An arginine, long and positively charged, sits among the alanines and leucines of a helix in the target, a GYD family protein. That helix, part of another and nearby strand residues form the site for a designed nanobody.

Target sequence: MPHYISLIRYTQQGAANIKESPKRLDAAKKAAKAAKGKVHSWFLTMGKYDAVIISEFPDDETAARFLLSTGAAGNVSTQTLKAFTEDEFRKIAGSL

Starting nanobody: EVQLVESGGGLVQAGGSLRLSCAASGFTFSKYITYWYRQAPGKEREWVAAIGTNGETMYADSVKGRFTISRDNSKNTVYLQMNSLKPEDTAVYYCNVGRGFFSPDEVDYWGQGTQVTVSS

Co-folded model of the target and the binder:
Amino acid sequence: MPHYISLIRYTQQGAANIKESPKRLDAAKKAAKAAKGKVHSWFLTMGKYDAVIISEFPDDETAARFLLSTGAAGNVSTQTLKAFTEDEFRKIAGSL
Amino acid sequence: EVQLVESGGGLVQAGGSLRLSCAASGFTFSKYITYWYRQAPGKEREWVAAIGTNGETMYADSVKGRFTISRDNSKNTVYLQMNSLKPEDTAVYYCNVGRGFFSPDEVDYWGQGTQVTVSS
């Protein structure tokens, strides 16, 4: 199942309401499971980005619908990378 | 009444460019996630690109680096700039405003489509 890494910044609204962020994350995890996906990891980060999510979804369309929806309420903005595991990378590199 | 109208399709040589437009009436694009889909004859409709409410974009692997989705809120219009076109890009292109997972708005609006034909 494809992996995605999402780089997150809190908007001004999201930062002002940061105490609600754990609840939003819990809701996102439930919604990901309902979409046959999974949020593997969430990290609060220091620097250019405020958090990182590592997730899996069945396909790119499902990932787009879910991950763009996380920004729709205006609390966060996201930039998403399609990601390959180390095992997948080794397969790609070995088949070159 | 909600209407989505695609335009800008046509015949183009491989390697060429086209810009598709999706104009909306009866709702405001900036409040919704907007998608481009395409469907070649005899094939399943496939997702191409999406733009979020805050301007974030995502693309299918087959078009990444060649296609750019954008939105002009003043014209209530979403665009798909298609560069480096290939015969495999030949399809009817549809814009869609669809359901989000967390949005209180549960909508599913589709345009009529615009034909894109890429000749070799």

All structures and outcomes here are computed, and none was measured. Residues are numbered sequentially along each chain, not by an antibody scheme. The arginine is the target's Arg65, initially met by the binder's Tyr35, Tyr37 and Phe101. Each variant is made from and compared with the working design, the best so far.

Are Gly52Ile and Phe102Ile together bad news for predicted binding?

Yes, very bad news: the model finds no reliable binding pose. In the binder's CDR2 loop, Gly52 grazes the target's Leu68, while Phe102 in CDR3 lies against target Ala28, Ala31, Phe66, Ser69 and Thr70. Crowding at 52 or loss of the ring at 102 could be responsible. The starting design stays.

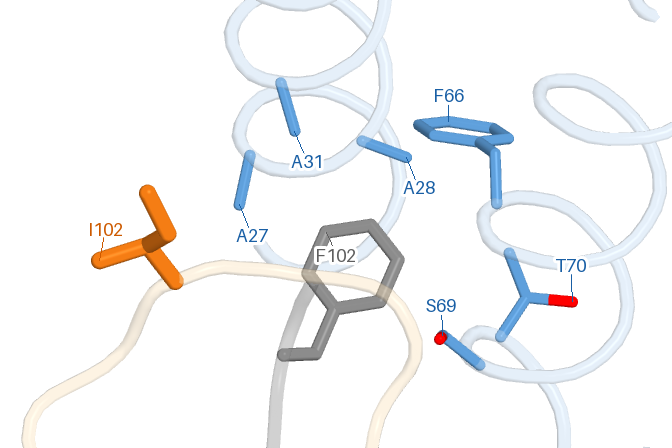
Phe102Ile is overlaid on the earlier pose, with the old side chain gray, the new one orange and target residues, including Ala28, Ala31 and Phe66, blue. Only one of the repeated predictions is pictured each time, with dashes for its possible hydrogen bonds; the description keeps to bonds found in a majority of the models.

Suppose Gly98Asp is introduced. What happens to binding?

Predicted binding increases. The CDR3 glycine has no lasting contact with the target, whereas aspartate forms a salt bridge with the target's Arg65. This charge pairing is the likely source of the gain, and the variant becomes the working design.

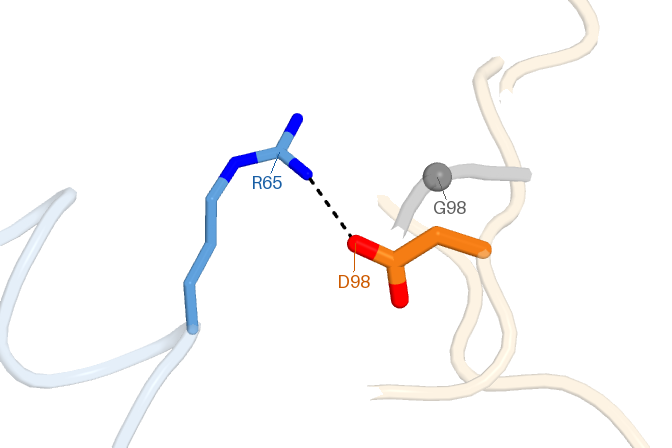
Gly98Asp is shown with target Arg65.

How would you summarise the binding consequence of Ile33Asn with Phe101Tyr?

Predicted binding is reduced. Ile33 in CDR1 rests against target Leu68 and Ser69; asparagine keeps the leucine contact and hydrogen-bonds to the serine instead. Tyrosine at 101 retains phenylalanine's contact with target Phe66 and its backbone hydrogen bond to Ser69, and adds packing against Arg65 and Ser69. Elsewhere, binder Met58 loses target Ala63. Burying polar groups may cost more than the new contacts return. Neither change is kept.

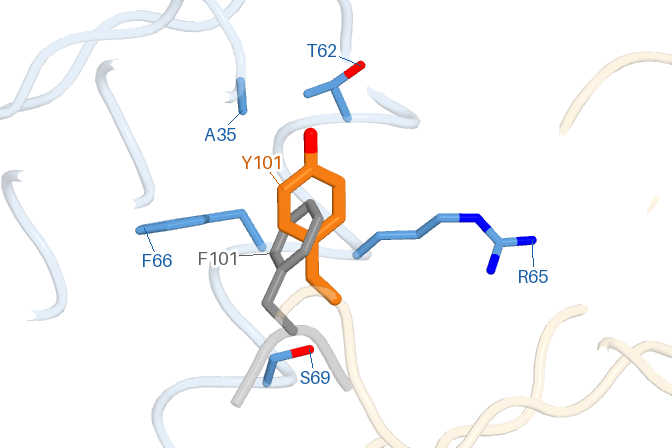
Phe101Tyr is shown with target Arg65, Phe66 and Ser69.

Is there any binding benefit from Tyr35Arg with Phe101Ile?

None. The pair is a large predicted liability, leaves no dependable pose and is dropped. Binder Tyr35 lies against the target's Arg65, so an arginine here could bring like charges together. Isoleucine might also disturb the fit of position 101 beside target Phe66 and Ser69.

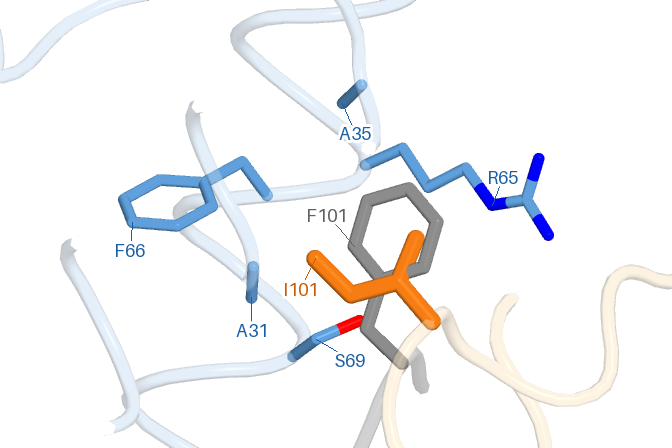
Phe101Ile appears beside target Arg65, Phe66 and Ser69.

How does predicted affinity respond to Asn96Tyr?

It holds about steady. In the working design, Asn96 of CDR3 hydrogen-bonds to the target's Arg65, which tyrosine only brushes. That bond seems dispensable, perhaps because binder Tyr37 and Asp98 already engage the arginine. Asn96 stays.

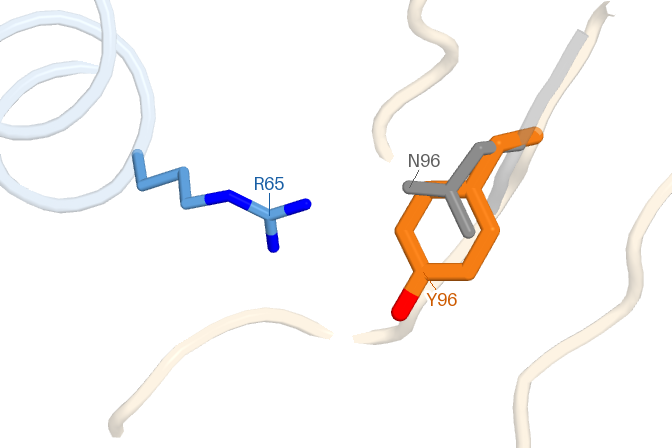
Asn96Tyr is shown with target Arg65.

Can the variant with Gly52Trp and Phe102Tyr out-bind the working design?

No, it is predicted to fall far short, and it cannot be placed with confidence. Tryptophan adds great bulk beside the target's Leu68, and tyrosine brings a hydroxyl to the largely nonpolar patch around target Ala28, Ala31 and Phe66. Positions 52 and 102 again change together, so neither can be blamed alone.

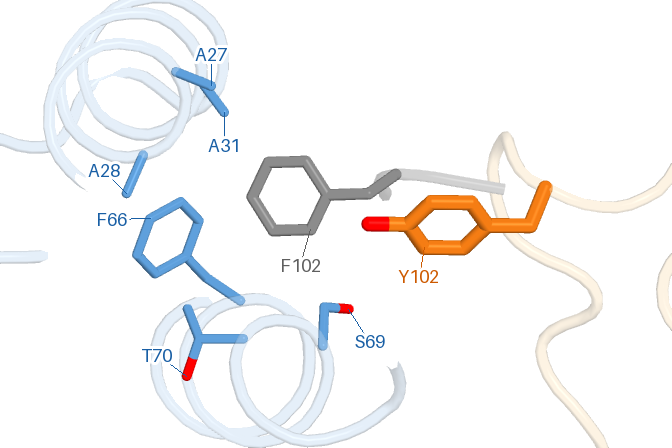
Phe102Tyr is overlaid on the earlier pose near target Ala28, Ala31 and Phe66.

Is Thr53Val with Phe101Leu bad news for predicted binding?

No, it is good news. Valine in CDR2 touches the target's Ala72 just as threonine does, but with a methyl in place of the hydroxyl, which may suit a nonpolar partner. Leucine at 101 keeps the contact with target Phe66 and the backbone hydrogen bond to Ser69, and also packs against that serine. The credit cannot be divided, and both changes are carried forward.

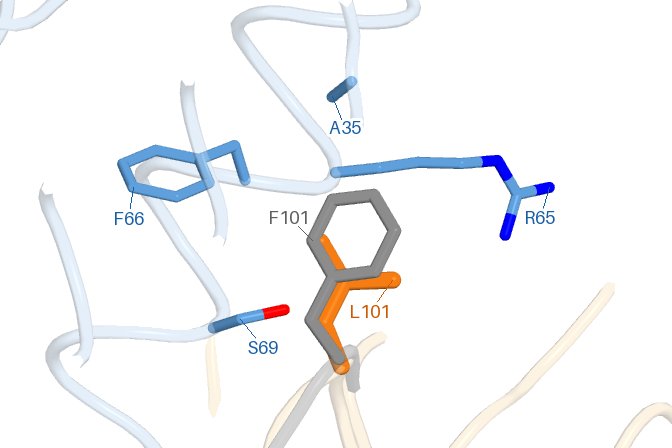
Phe101Leu is shown with target Arg65, Phe66 and Ser69.

If Asn54Asp is introduced, what happens to binding?

Binding is predicted to increase. The CDR2 asparagine hydrogen-bonds to the backbone of target Gly71 and Val76. Aspartate instead engages further along the strand, touching Ser77 and bonding to the backbone of Thr78. Binder Glu56 also gains hydrogen bonds to target Thr78 and Thr80. A better hold on the strand apparently outweighs the packing that binder Met58 and Asp61 lose with target Ala63 and Lys82, respectively. Asp54 is kept.

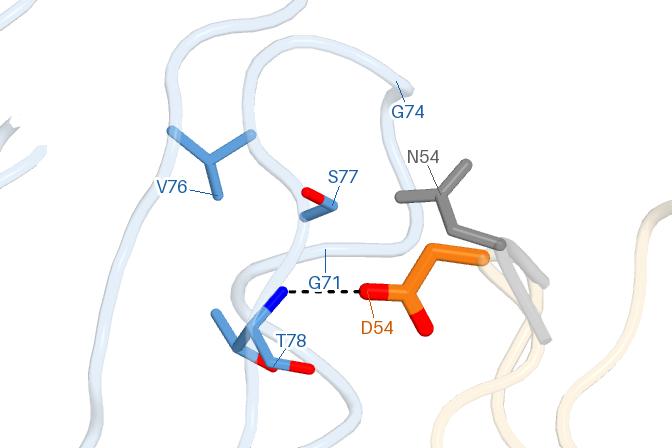
Asn54Asp appears with target Gly71, Val76, Ser77 and Thr78.

What is the binding consequence of combining Phe29Ile, Glu56Asp, Thr57Gln and Glu106Lys?

Predicted binding is enhanced. The shorter Asp56 preserves glutamate's packing against target Leu68, Thr78 and Gln79 and its hydrogen bonds to Thr78 and Thr80, and now packs against Thr80 too. Binder Gln57 newly skims that threonine, and Met58 gains target Tyr4, Ala63 and Leu67. Positions 29 and 106 have no lasting contact before or after. CDR2 may be settling closer, though no single change is isolated. All four enter the working design.

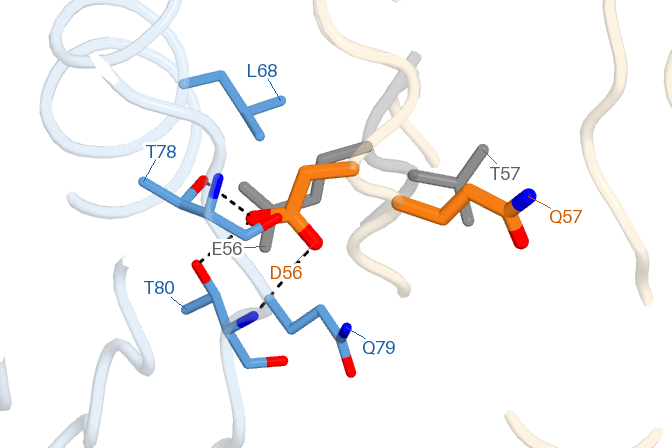
Glu56Asp and Thr57Gln are shown with target Leu68, Thr78, Gln79 and Thr80.

Does any binding benefit come from Tyr35Asp, Ala50Val, Asn96Tyr and Asp98Glu together?

None. They are a severe predicted liability, with no trustworthy pose. Binder Tyr35, Asn96 and Asp98 all engage the target's Arg65, and Ala50 lightly touches target Leu68. Since Asn96Tyr alone is about neutral in an earlier design, suspicion falls on the other changes or the combination. None is kept.

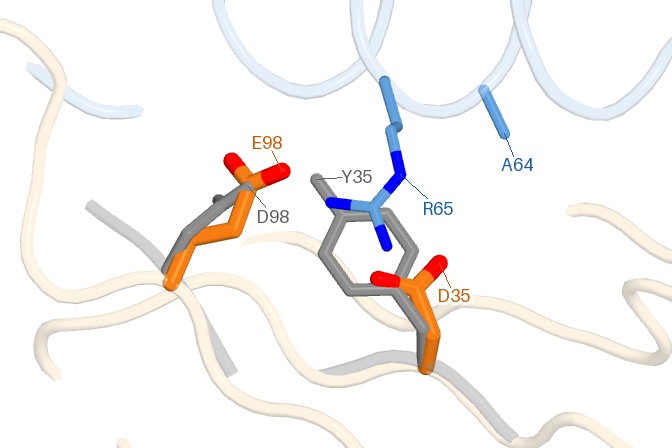
Asp98Glu and Tyr35Asp are overlaid on the earlier pose near target Ala64 and Arg65.

What change in predicted affinity results from Val53Pro with Asn96Glu?

It falls. Proline still touches the target's Ala72, and glutamate turns the hydrogen bond with target Arg65 into a salt bridge, but binder Tyr37 stops packing against that arginine. Another acid may draw the arginine out of position, or proline may strain CDR2. The working design stands.

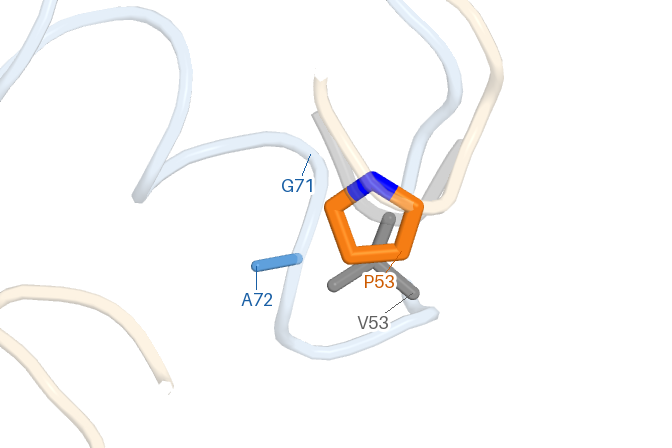
Val53Pro is shown with target Gly71 and Ala72.

Can Gly52Met with Asp56Gln out-bind the working design?

No, the prediction falls far short, without a credible pose. Methionine may crowd the target's Leu68, while glutamine replaces the short acid bonded to target Thr78 and Thr80. Every variant that enlarges Gly52 fares very poorly, but each carries another change as well.

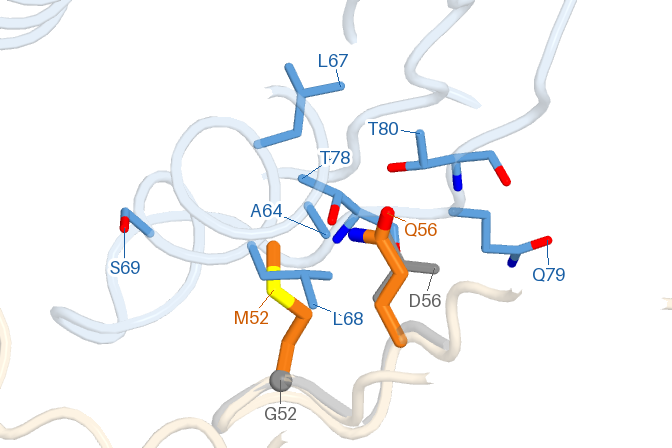
Asp56Gln and Gly52Met are overlaid on the earlier pose near target Leu68, Thr78 and Thr80.

Are Ile33Glu, Ile51Val, Asp54Ile and Asp56Tyr together bad news for predicted binding?

Yes, very bad, and the model settles on no pose. The binder loses both aspartates that bond to the target strand, and a charge replaces Ile33 against target Leu68, Ser69 and Ala72. Either could be costly. Binder Ile51 only grazes Leu68, and its share is unknown. All four are discarded.

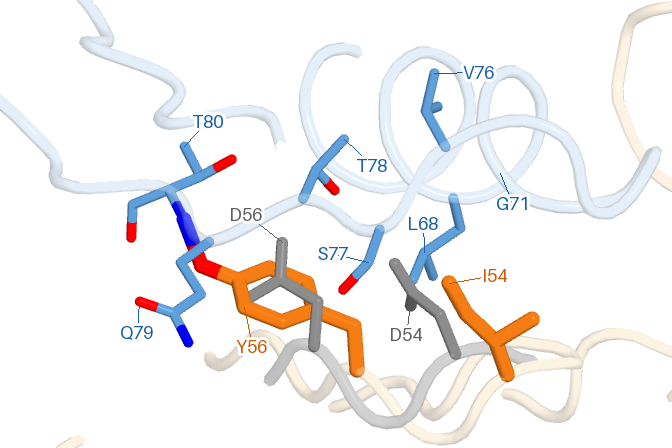
Asp56Tyr and Asp54Ile appear with target Leu68, Ser77, Thr78 and Thr80.

Suppose Met58Lys and Gly100His are introduced. What happens to binding?

Predicted binding decreases sharply, and no reliable complex emerges. Binder Met58 nestles among target Tyr4, Ala63, Ala64, Leu67, Leu68 and Thr80, mostly nonpolar surroundings that probably disfavor lysine's charge. Histidine may also lack room where Gly100 in CDR3 brushes target Ser69. Neither change is adopted.

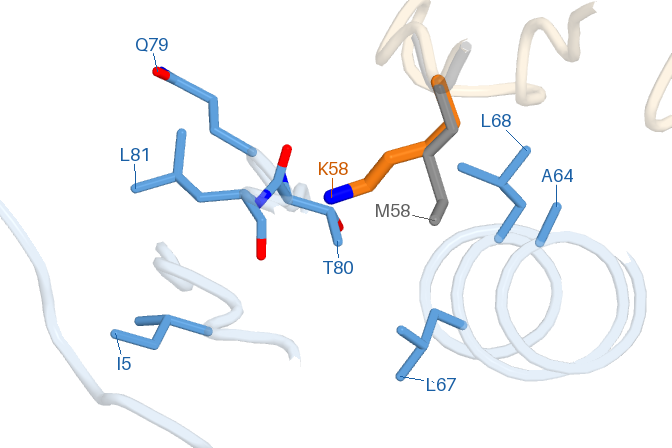
Met58Lys is overlaid on the earlier pose near target Ala64, Leu67, Leu68 and Thr80.

How would you sum up the effect of Gly100Ala with Leu101Glu on binding?

Predicted binding is greatly reduced, and the pose becomes uncertain. Glutamate puts a charge where binder Leu101 lies against target Arg65, Phe66 and Ser69. Despite the nearby arginine, this spot may need nonpolar packing. Alternatively, the loop may depend on glycine's flexibility beside Ser69. The working design is unchanged.

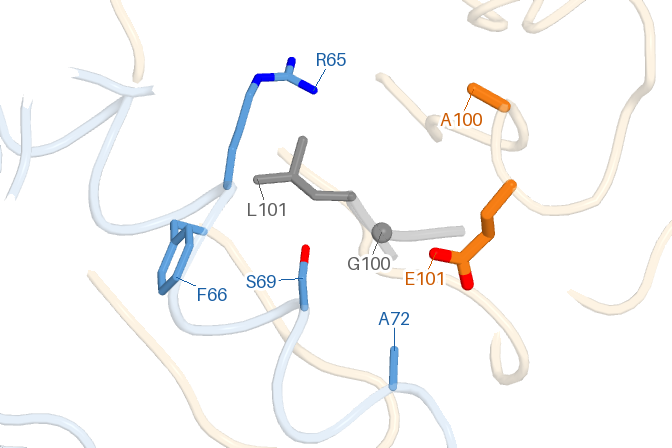
Leu101Glu and Gly100Ala are overlaid on the earlier pose near target Arg65, Phe66 and Ser69.

Is there any binding benefit from Asp56Val?

None. It is a large predicted liability. Valine retains only the contact with target Leu68, giving up the packing along Thr78, Gln79 and Thr80 and the hydrogen bonds to the threonines. Binder Asp54 also lets go of the strand, and Tyr37 loses its packing against target Arg65. This lone change suggests that the acid at 56 anchors its loop, and Asp56 stays.

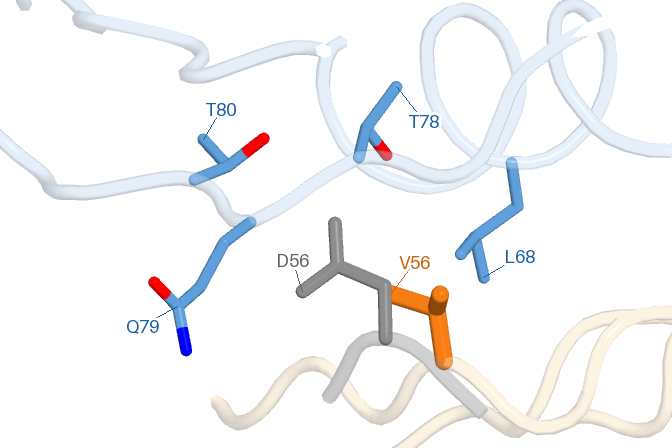
Asp56Val is shown with target Leu68, Thr78, Gln79 and Thr80.

What does Arg99Tyr do to predicted affinity?

It falls steeply. Both side chains at this CDR3 position merely graze the target's Ala72, and binder Asp61 even gains a backbone hydrogen bond to target Asp60. The contacts do not explain the result. Arg99 is retained.

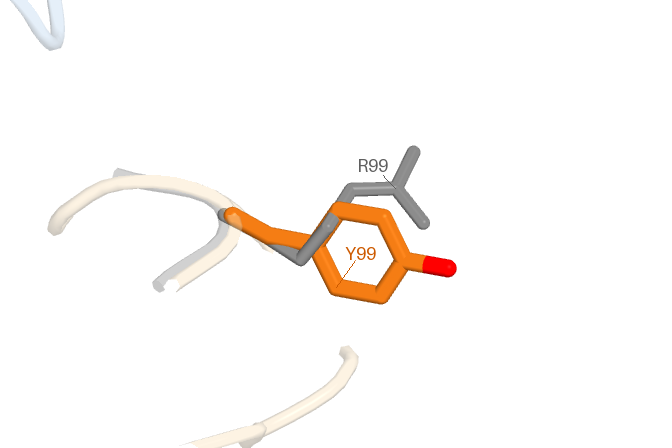
Arg99Tyr is shown with no target residue near enough to draw.

The best design overall is the variant that adds Phe29Ile, Glu56Asp, Thr57Gln and Glu106Lys to the earlier Gly98Asp, Thr53Val, Phe101Leu and Asn54Asp. It is predicted to bind far better than the start, and its interface is modelled with confidence.

Final sequence: EVQLVESGGGLVQAGGSLRLSCAASGFTISKYITYWYRQAPGKEREWVAAIGVDGDQMYADSVKGRFTISRDNSKNTVYLQMNSLKPEDTAVYYCNVDRGLFSPDKVDYWGQGTQVTVSS

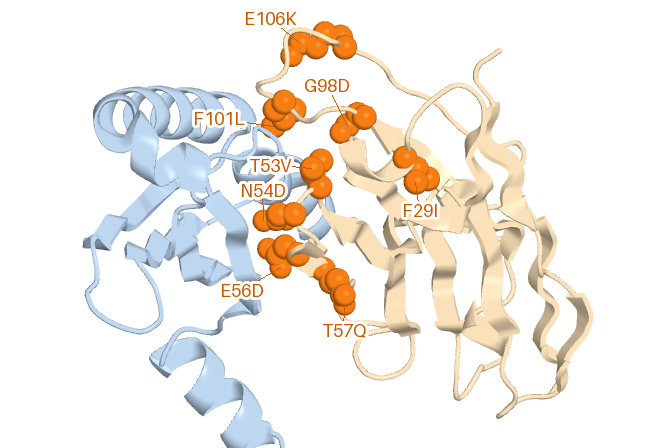
The whole final complex shows the target in pale blue, the binder in pale orange and side chains that differ from the start as orange spheres.

Around the target's Arg65, the predictions favor an aspartate at binder position 98 alongside Tyr35 and Tyr37. Along the target strand from Ser77 to Thr80, they favor hydrogen-bonding acids at 54 and 56. The helices are covered mostly by nonpolar binder side chains: Ile33 at Leu68, Trp47 at Ala64, Val53 at Ala72, Met58 at Leu67 and Leu68, and Leu101 and Phe102 at Phe66.

The clearest changes to avoid are valine at 56 and tyrosine at 99, each very costly to predicted binding on its own. Combined variants suggest, less certainly, keeping the glycines at 52 and 100 and the phenylalanine at 102, and keeping charged side chains out of binder positions 33, 35, 58 and 101.